Engineer: The target is the co-chaperone DjlA N-terminal domain-containing protein.

Target sequence: MLEWLKTNAAKARGTLAAEVAKYRNRTFMEAVANGCALMSAADGEIKSQEKLKMTGFIKGSAELKVFDLDEVIGVFSAACGKFEFDFQIGQAEALKAIGRIKGKDGEARLLVRVVCAVGASDGDFDAKEKAVGRVICLELGLNPADFQL

Starting minibinder sequence: SNNFANESPAEKAKRLFLAKIKRLALKYMKQFRKPLKEAAKTSGLYKELKEFRRKTKALKASTLSNPKGQEILVSRIEAFMSFLDKVAALED

Analyst: Every structure and binding effect here is predicted; none is measured.

Engineer: Binder Leu84 lies against target Ala9, Ala12 and Arg13, while binder Leu90 touches target Leu2 and makes a backbone hydrogen bond to Lys6. Does L84M+L90R improve the fit?

Analyst: No, predicted binding is essentially unchanged, so we keep the starting design. Met84 covers the same patch, and Arg90 loses Leu2 but retains the backbone bond, which needs no particular side chain.

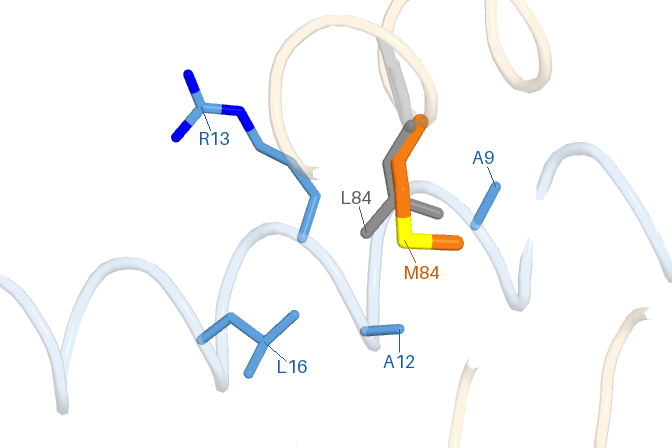
L84M beside target Ala9, Ala12, Arg13 and Leu16, with the old side chain gray, the new one orange and target residues blue. These views use one predicted model apiece and draw its polar contacts as dashes; the text follows the consensus of the predictions, so the two can differ.

Engineer: Binder Phe17 meets target Glu19, Lys22 and Tyr23; binder Leu24 meets Leu16; and binder Tyr28 covers Ala12, Thr15 and Leu16. Is F17W+L24Y+Y28F an upgrade or a downgrade?

Analyst: Neither; a sideways move in the predictions. Trp17 hydrogen-bonds to target Glu19, Tyr24 trades Leu16 for Thr15 and Glu19, and Phe28 keeps the old contacts. Gains and losses may cancel.

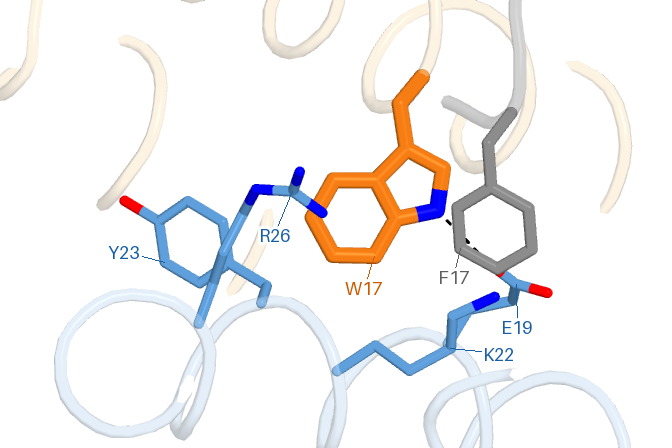
F17W with target Glu19, Lys22, Tyr23 and Arg26.

Engineer: Binder Ile21 rests against target Glu19. Does I21R represent an improvement?

Analyst: No; modelled binding is neither better nor worse. Arg21 forms a salt bridge with Glu19, but repulsion from nearby target Lys22 may offset it. Binder Phe17 also loses touch with Glu19.

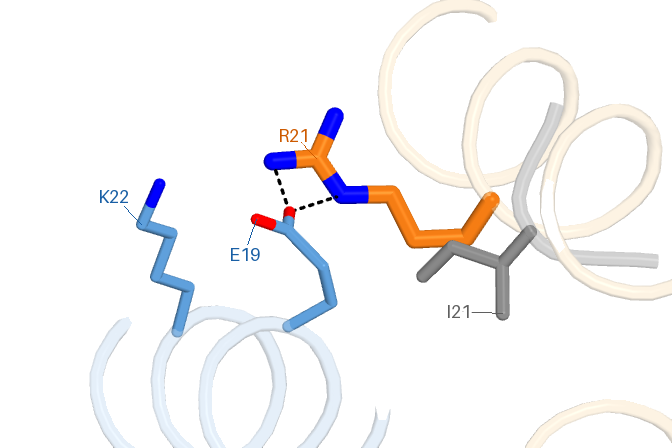
I21R with target Glu19 and Lys22.

Engineer: Binder Asp85 forms a salt bridge with target Arg13, and binder Leu90 contacts Leu2 and Lys6. Tell me whether D85E+L90Y improves affinity.

Analyst: No, predicted affinity is steady. Both replacements preserve those interactions, so either acid seems able to reach Arg13. A new salt bridge from binder Glu91 to target Lys6 brings no evident benefit.

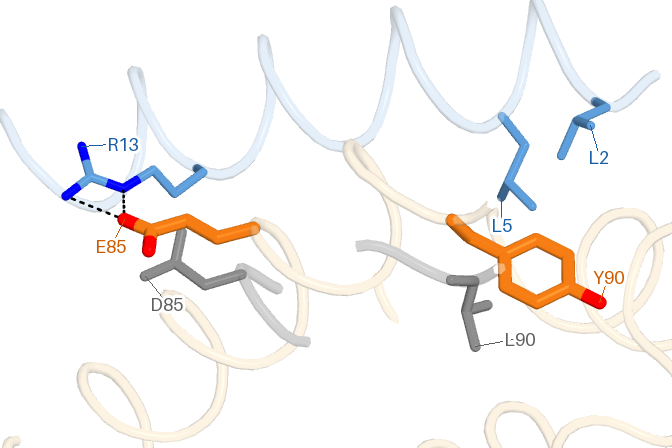
D85E+L90Y with target Leu2, Leu5 and Arg13.

Engineer: Binder Glu78 touches target Val20 and pairs with Arg24, and binder Leu90 again sits by Leu2 and Lys6. Your verdict on E78T+L90M: help, hindrance or neither?

Analyst: Neither, by the computed result. Met90 behaves like leucine, while the short, neutral Thr78 has no lasting target contact. The Arg24 bridge from this position may be dispensable.

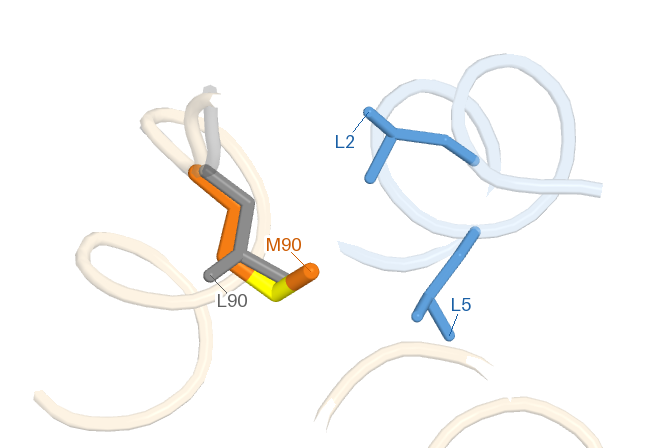
L90M with target Leu2 and Leu5, the old binder superimposed on the new pose.

Engineer: Binder Gln70 only grazes target Tyr23 and Arg100. Does Q70R improve complementarity?

Analyst: Yes, predicted binding improves, and this mutant becomes the working design. The contacts do not explain why. Arg70 merely brushes Tyr23, while binder Glu71 loses its bonds to target Tyr23 and Arg24, and binder Phe17 loses Glu19.

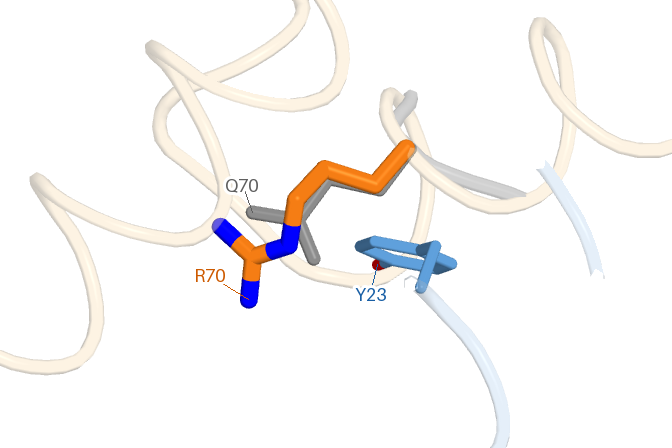
Q70R with target Tyr23, the old binder superimposed on the new pose.

Engineer: Binder Val74, in the fourth helix, leans on target Tyr23. Is V74P an upgrade or a downgrade?

Analyst: Neither in the model, so the working design stands. Pro74 still meets Tyr23, and binder Glu71 regains its bridge to target Arg24. Proline often strains helices, but no net cost shows here.

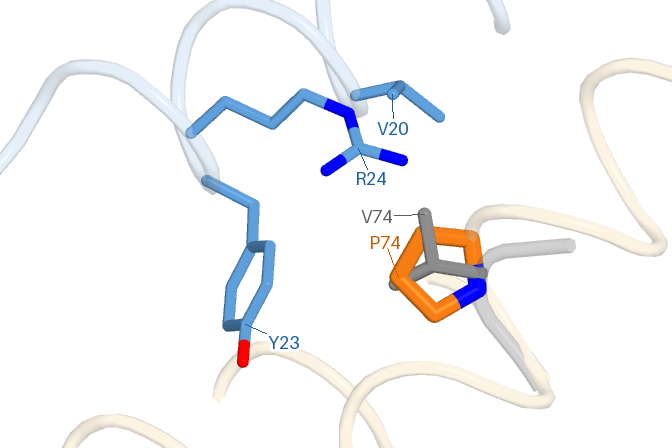
V74P with target Val20, Tyr23 and Arg24.

Engineer: Binder Leu18 also sits against target Tyr23. Is L18W an improvement?

Analyst: No, a predicted regression, and we discard it. Trp18 still reaches Tyr23, but binder Lys14 and Phe17 lose that ring, and Phe17 loses target Lys22. The bulky indole probably displaces its neighbours, outweighing the bonds binder Glu71 recovers with Tyr23 and Arg24.

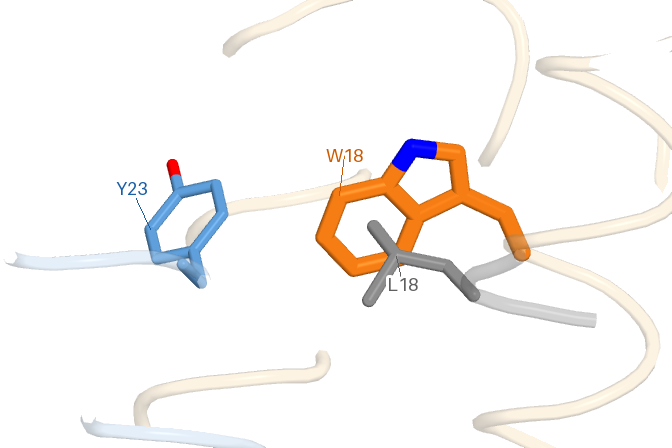
L18W with target Tyr23, the old binder superimposed on the new pose.

Engineer: Back to binder Val74 and its contact with target Tyr23. Does V74T raise affinity?

Analyst: No, expected affinity holds level. Threonine, similar in shape but more polar, only skims target Val20, Tyr23 and Arg24, while binder Glu71 again pairs with Arg24. Position 74 seems tolerant of small side chains.

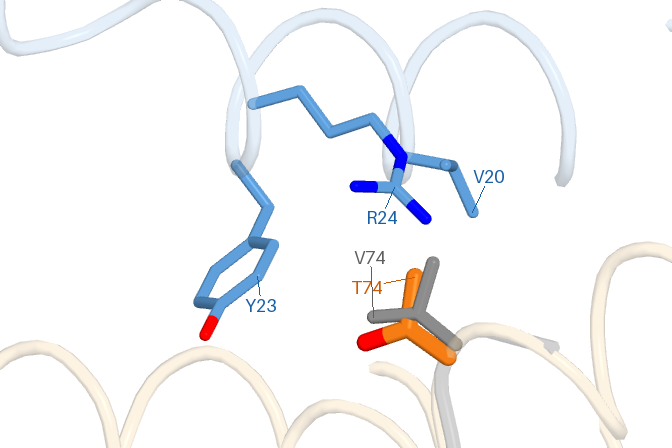
V74T with target Val20, Tyr23 and Arg24.

Engineer: Binder Phe17 now touches target Lys22 and Tyr23, and binder Phe32 spreads over Trp4, Leu5, Asn8, Ala9 and Ala12. What is the verdict on F17R+F32L?

Analyst: A predicted help, and both substitutions enter the working design. Arg17 keeps those neighbours and forms salt bridges with target Glu19 and Glu71, despite the positive Lys22 and Arg26 nearby. Leu32 makes only glancing contact with Trp4 and Leu5. The bridges are a plausible source of the gain, but neither substitution is tested alone.

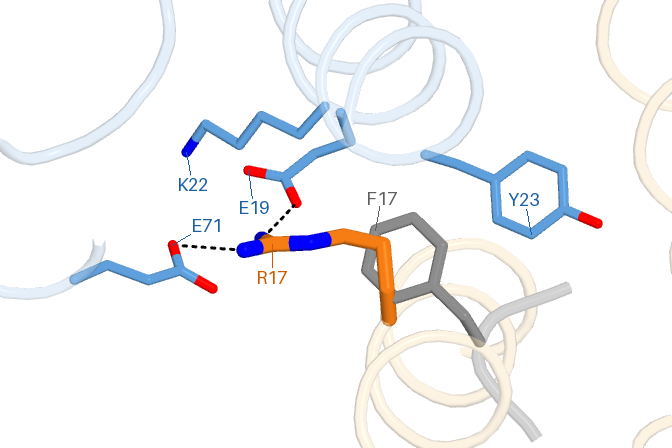
F17R with target Glu19, Lys22, Tyr23 and Glu71.

Engineer: Binder Tyr28 covers target Ala12, Thr15 and Leu16, while binder Glu38 and Ala39 just brush Met1 and Leu5, respectively. Does Y28F+E38Q+A39G improve the interface?

Analyst: No, computed binding stays about the same, and the substitutions are dropped. Phe28 covers the same patch, suggesting that the ring matters more than the hydroxyl. Gln38 and Gly39 make no persistent target contact.

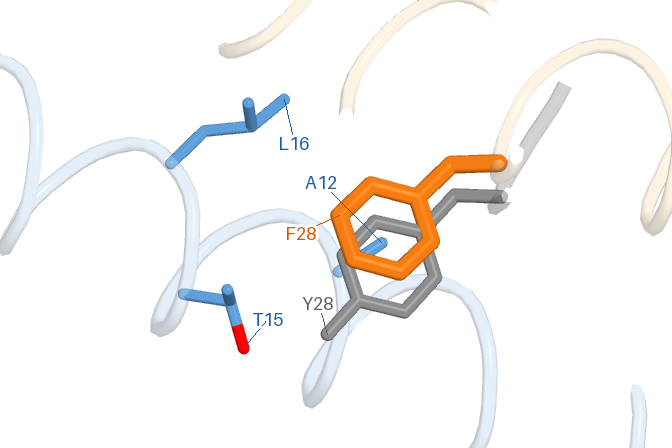
Y28F with target Ala12, Thr15 and Leu16.

Engineer: Binder Lys14 touches target Tyr23, binder Lys22 has no regular target partner, and binder Glu78 pairs with Arg24. Is K14R+K22R+E78D an upgrade or a downgrade?

Analyst: A predicted upgrade, carried forward whole. Arg14 lies against target Tyr23 and Arg26, hydrogen-bonds to Thr27 and forms a salt bridge with Glu30, though target Arg26 and Arg100 share its charge. Binder Arg22 remains unengaged, and Asp78 keeps the Arg24 bridge. Arginine's broad guanidinium group can serve several partners at once, making Arg14 the likeliest contributor, though it is not isolated.

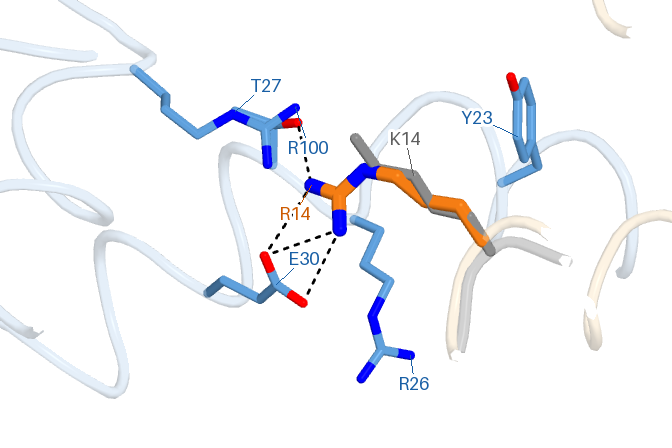
K14R with target Tyr23, Arg26, Thr27, Glu30 and Arg100.

Engineer: Binder Arg14 holds target Thr27 and Glu30, binder Arg17 bridges to Glu19 and Glu71, and binder Val87 contacts Leu5 and Ala9. Is R14E+R17K+V87I an improvement?

Analyst: No, a large predicted regression, so the working design stays. Glu14 hydrogen-bonds to target Tyr23 but loses Thr27 and Glu30. Lys17 loses the salt bridges yet remains near positive Arg26, and binder Lys20 also lets go of Glu19. Ile87 keeps valine's contacts. The dismantled charge network is the probable cause, though the blame cannot be divided among the substitutions.

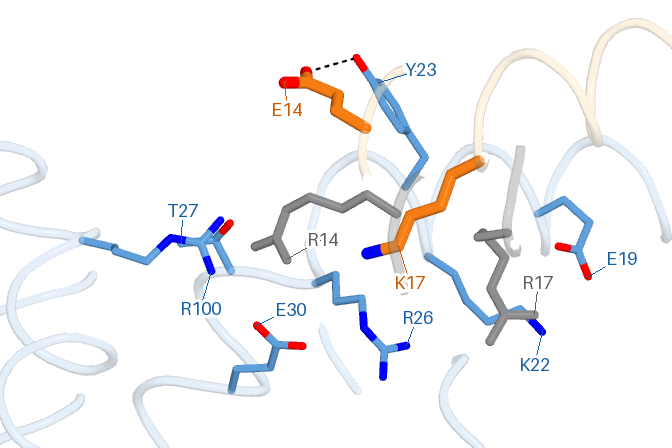
R14E+R17K with target Glu19, Lys22, Tyr23, Arg26, Thr27, Glu30 and Arg100.

Engineer: Binder Asp78 pairs with target Arg24. Does D78E improve affinity?

Analyst: No, modelled affinity is steady, and Asp78 stays. The longer glutamate keeps the bridge and adds contact with target Val20. This reversal suggests that E78D contributes little to the earlier gain.

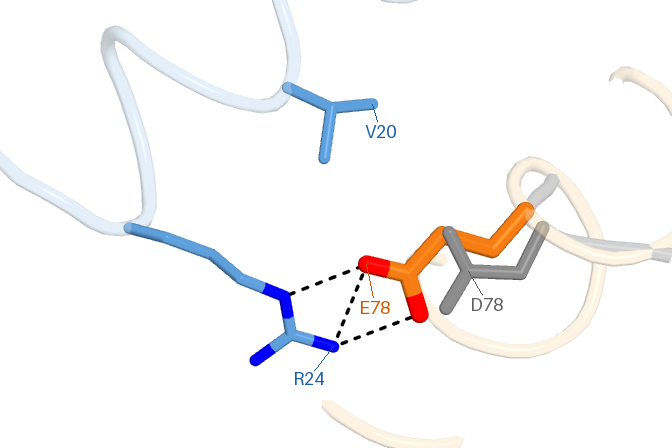
D78E with target Val20 and Arg24.

Engineer: Binder Phe4, in a loop, and Phe52, in the second helix, have no stable contact with the target. Is F4S+F52L a help, a hindrance or neither?

Analyst: Neither, according to the predictions. Ser4 and Leu52 do not engage the target either, which probably explains the indifference.

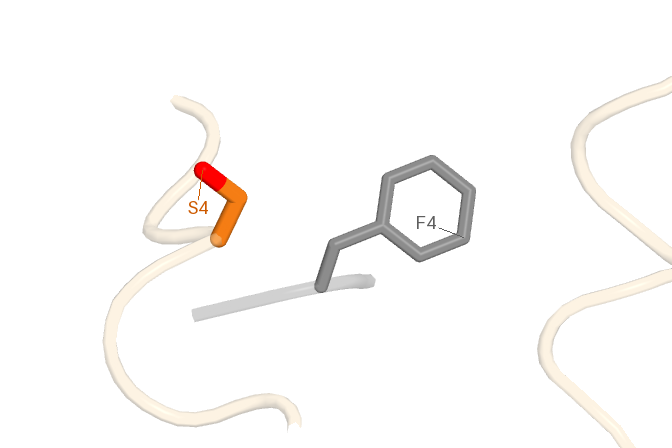
F4S, with no target residue close enough to be drawn.

Engineer: Binder Leu32 lightly brushes target Trp4, Leu5, Asn8 and Ala9. Does L32W improve complementarity?

Analyst: No, predicted binding is about the same. Trp32 settles against target Trp4, Asn8, Ala9 and Ala12, while binder Ala88 loses Ala10. Fuller coverage of this patch apparently adds little, so Leu32 stays.

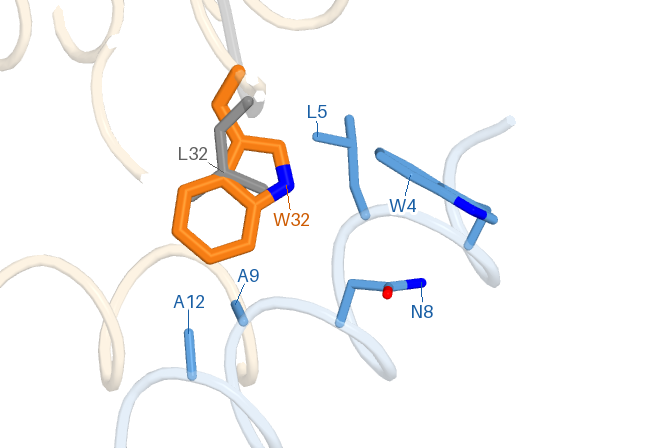
L32W with target Trp4, Leu5, Asn8, Ala9 and Ala12.

Engineer: Which design is best overall?

Analyst: The one carrying K14R+F17R+K22R+F32L+Q70R+E78D. It is predicted to bind far better than the start, and its interface is modelled with confidence.

Final sequence: SNNFANESPAEKARRLRLAKIRRLALKYMKQLRKPLKEAAKTSGLYKELKEFRRKTKALKASTLSNPKGREILVSRIDAFMSFLDKVAALED

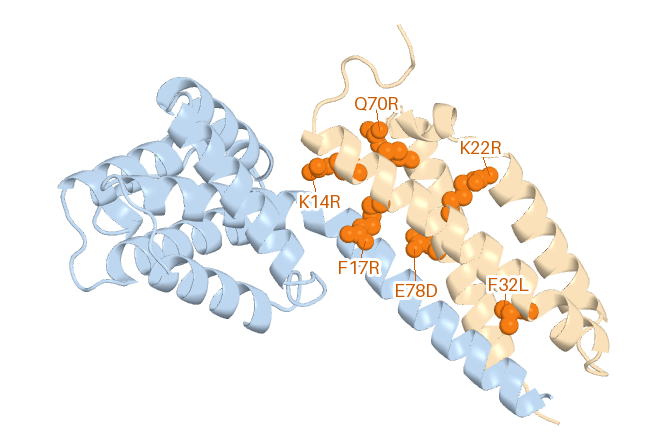
The final complex, with the target pale blue, the binder pale orange and the side chains that differ from the start as orange spheres.

Engineer: What does this target want from a binder?

Analyst: The predictions favor a nonpolar face joined to a network of charge pairs, supplied mainly by the binder's first and fourth helices. Binder Tyr28, Leu36, Phe80, Met81, Leu84 and Val87 cover the target stretch from Leu5 to Ala17, although several of these are never varied. Binder Asp85 pairs with target Arg13, and glutamate seems to serve too.

Around target Tyr23, they favor arginine at binder position 14, reaching Thr27 and Glu30, and at 17, reaching Glu19 and Glu71. Arginine at 70 also helps, for unclear reasons, and leucine suits 18. Positions 32, 74, 78 and 90 appear tolerant.

They argue against tryptophan at 18 and against the combination that puts glutamate at 14 and lysine at 17. An extra contact or salt bridge alone, as with Trp32 or Arg21, is no promise of tighter predicted binding.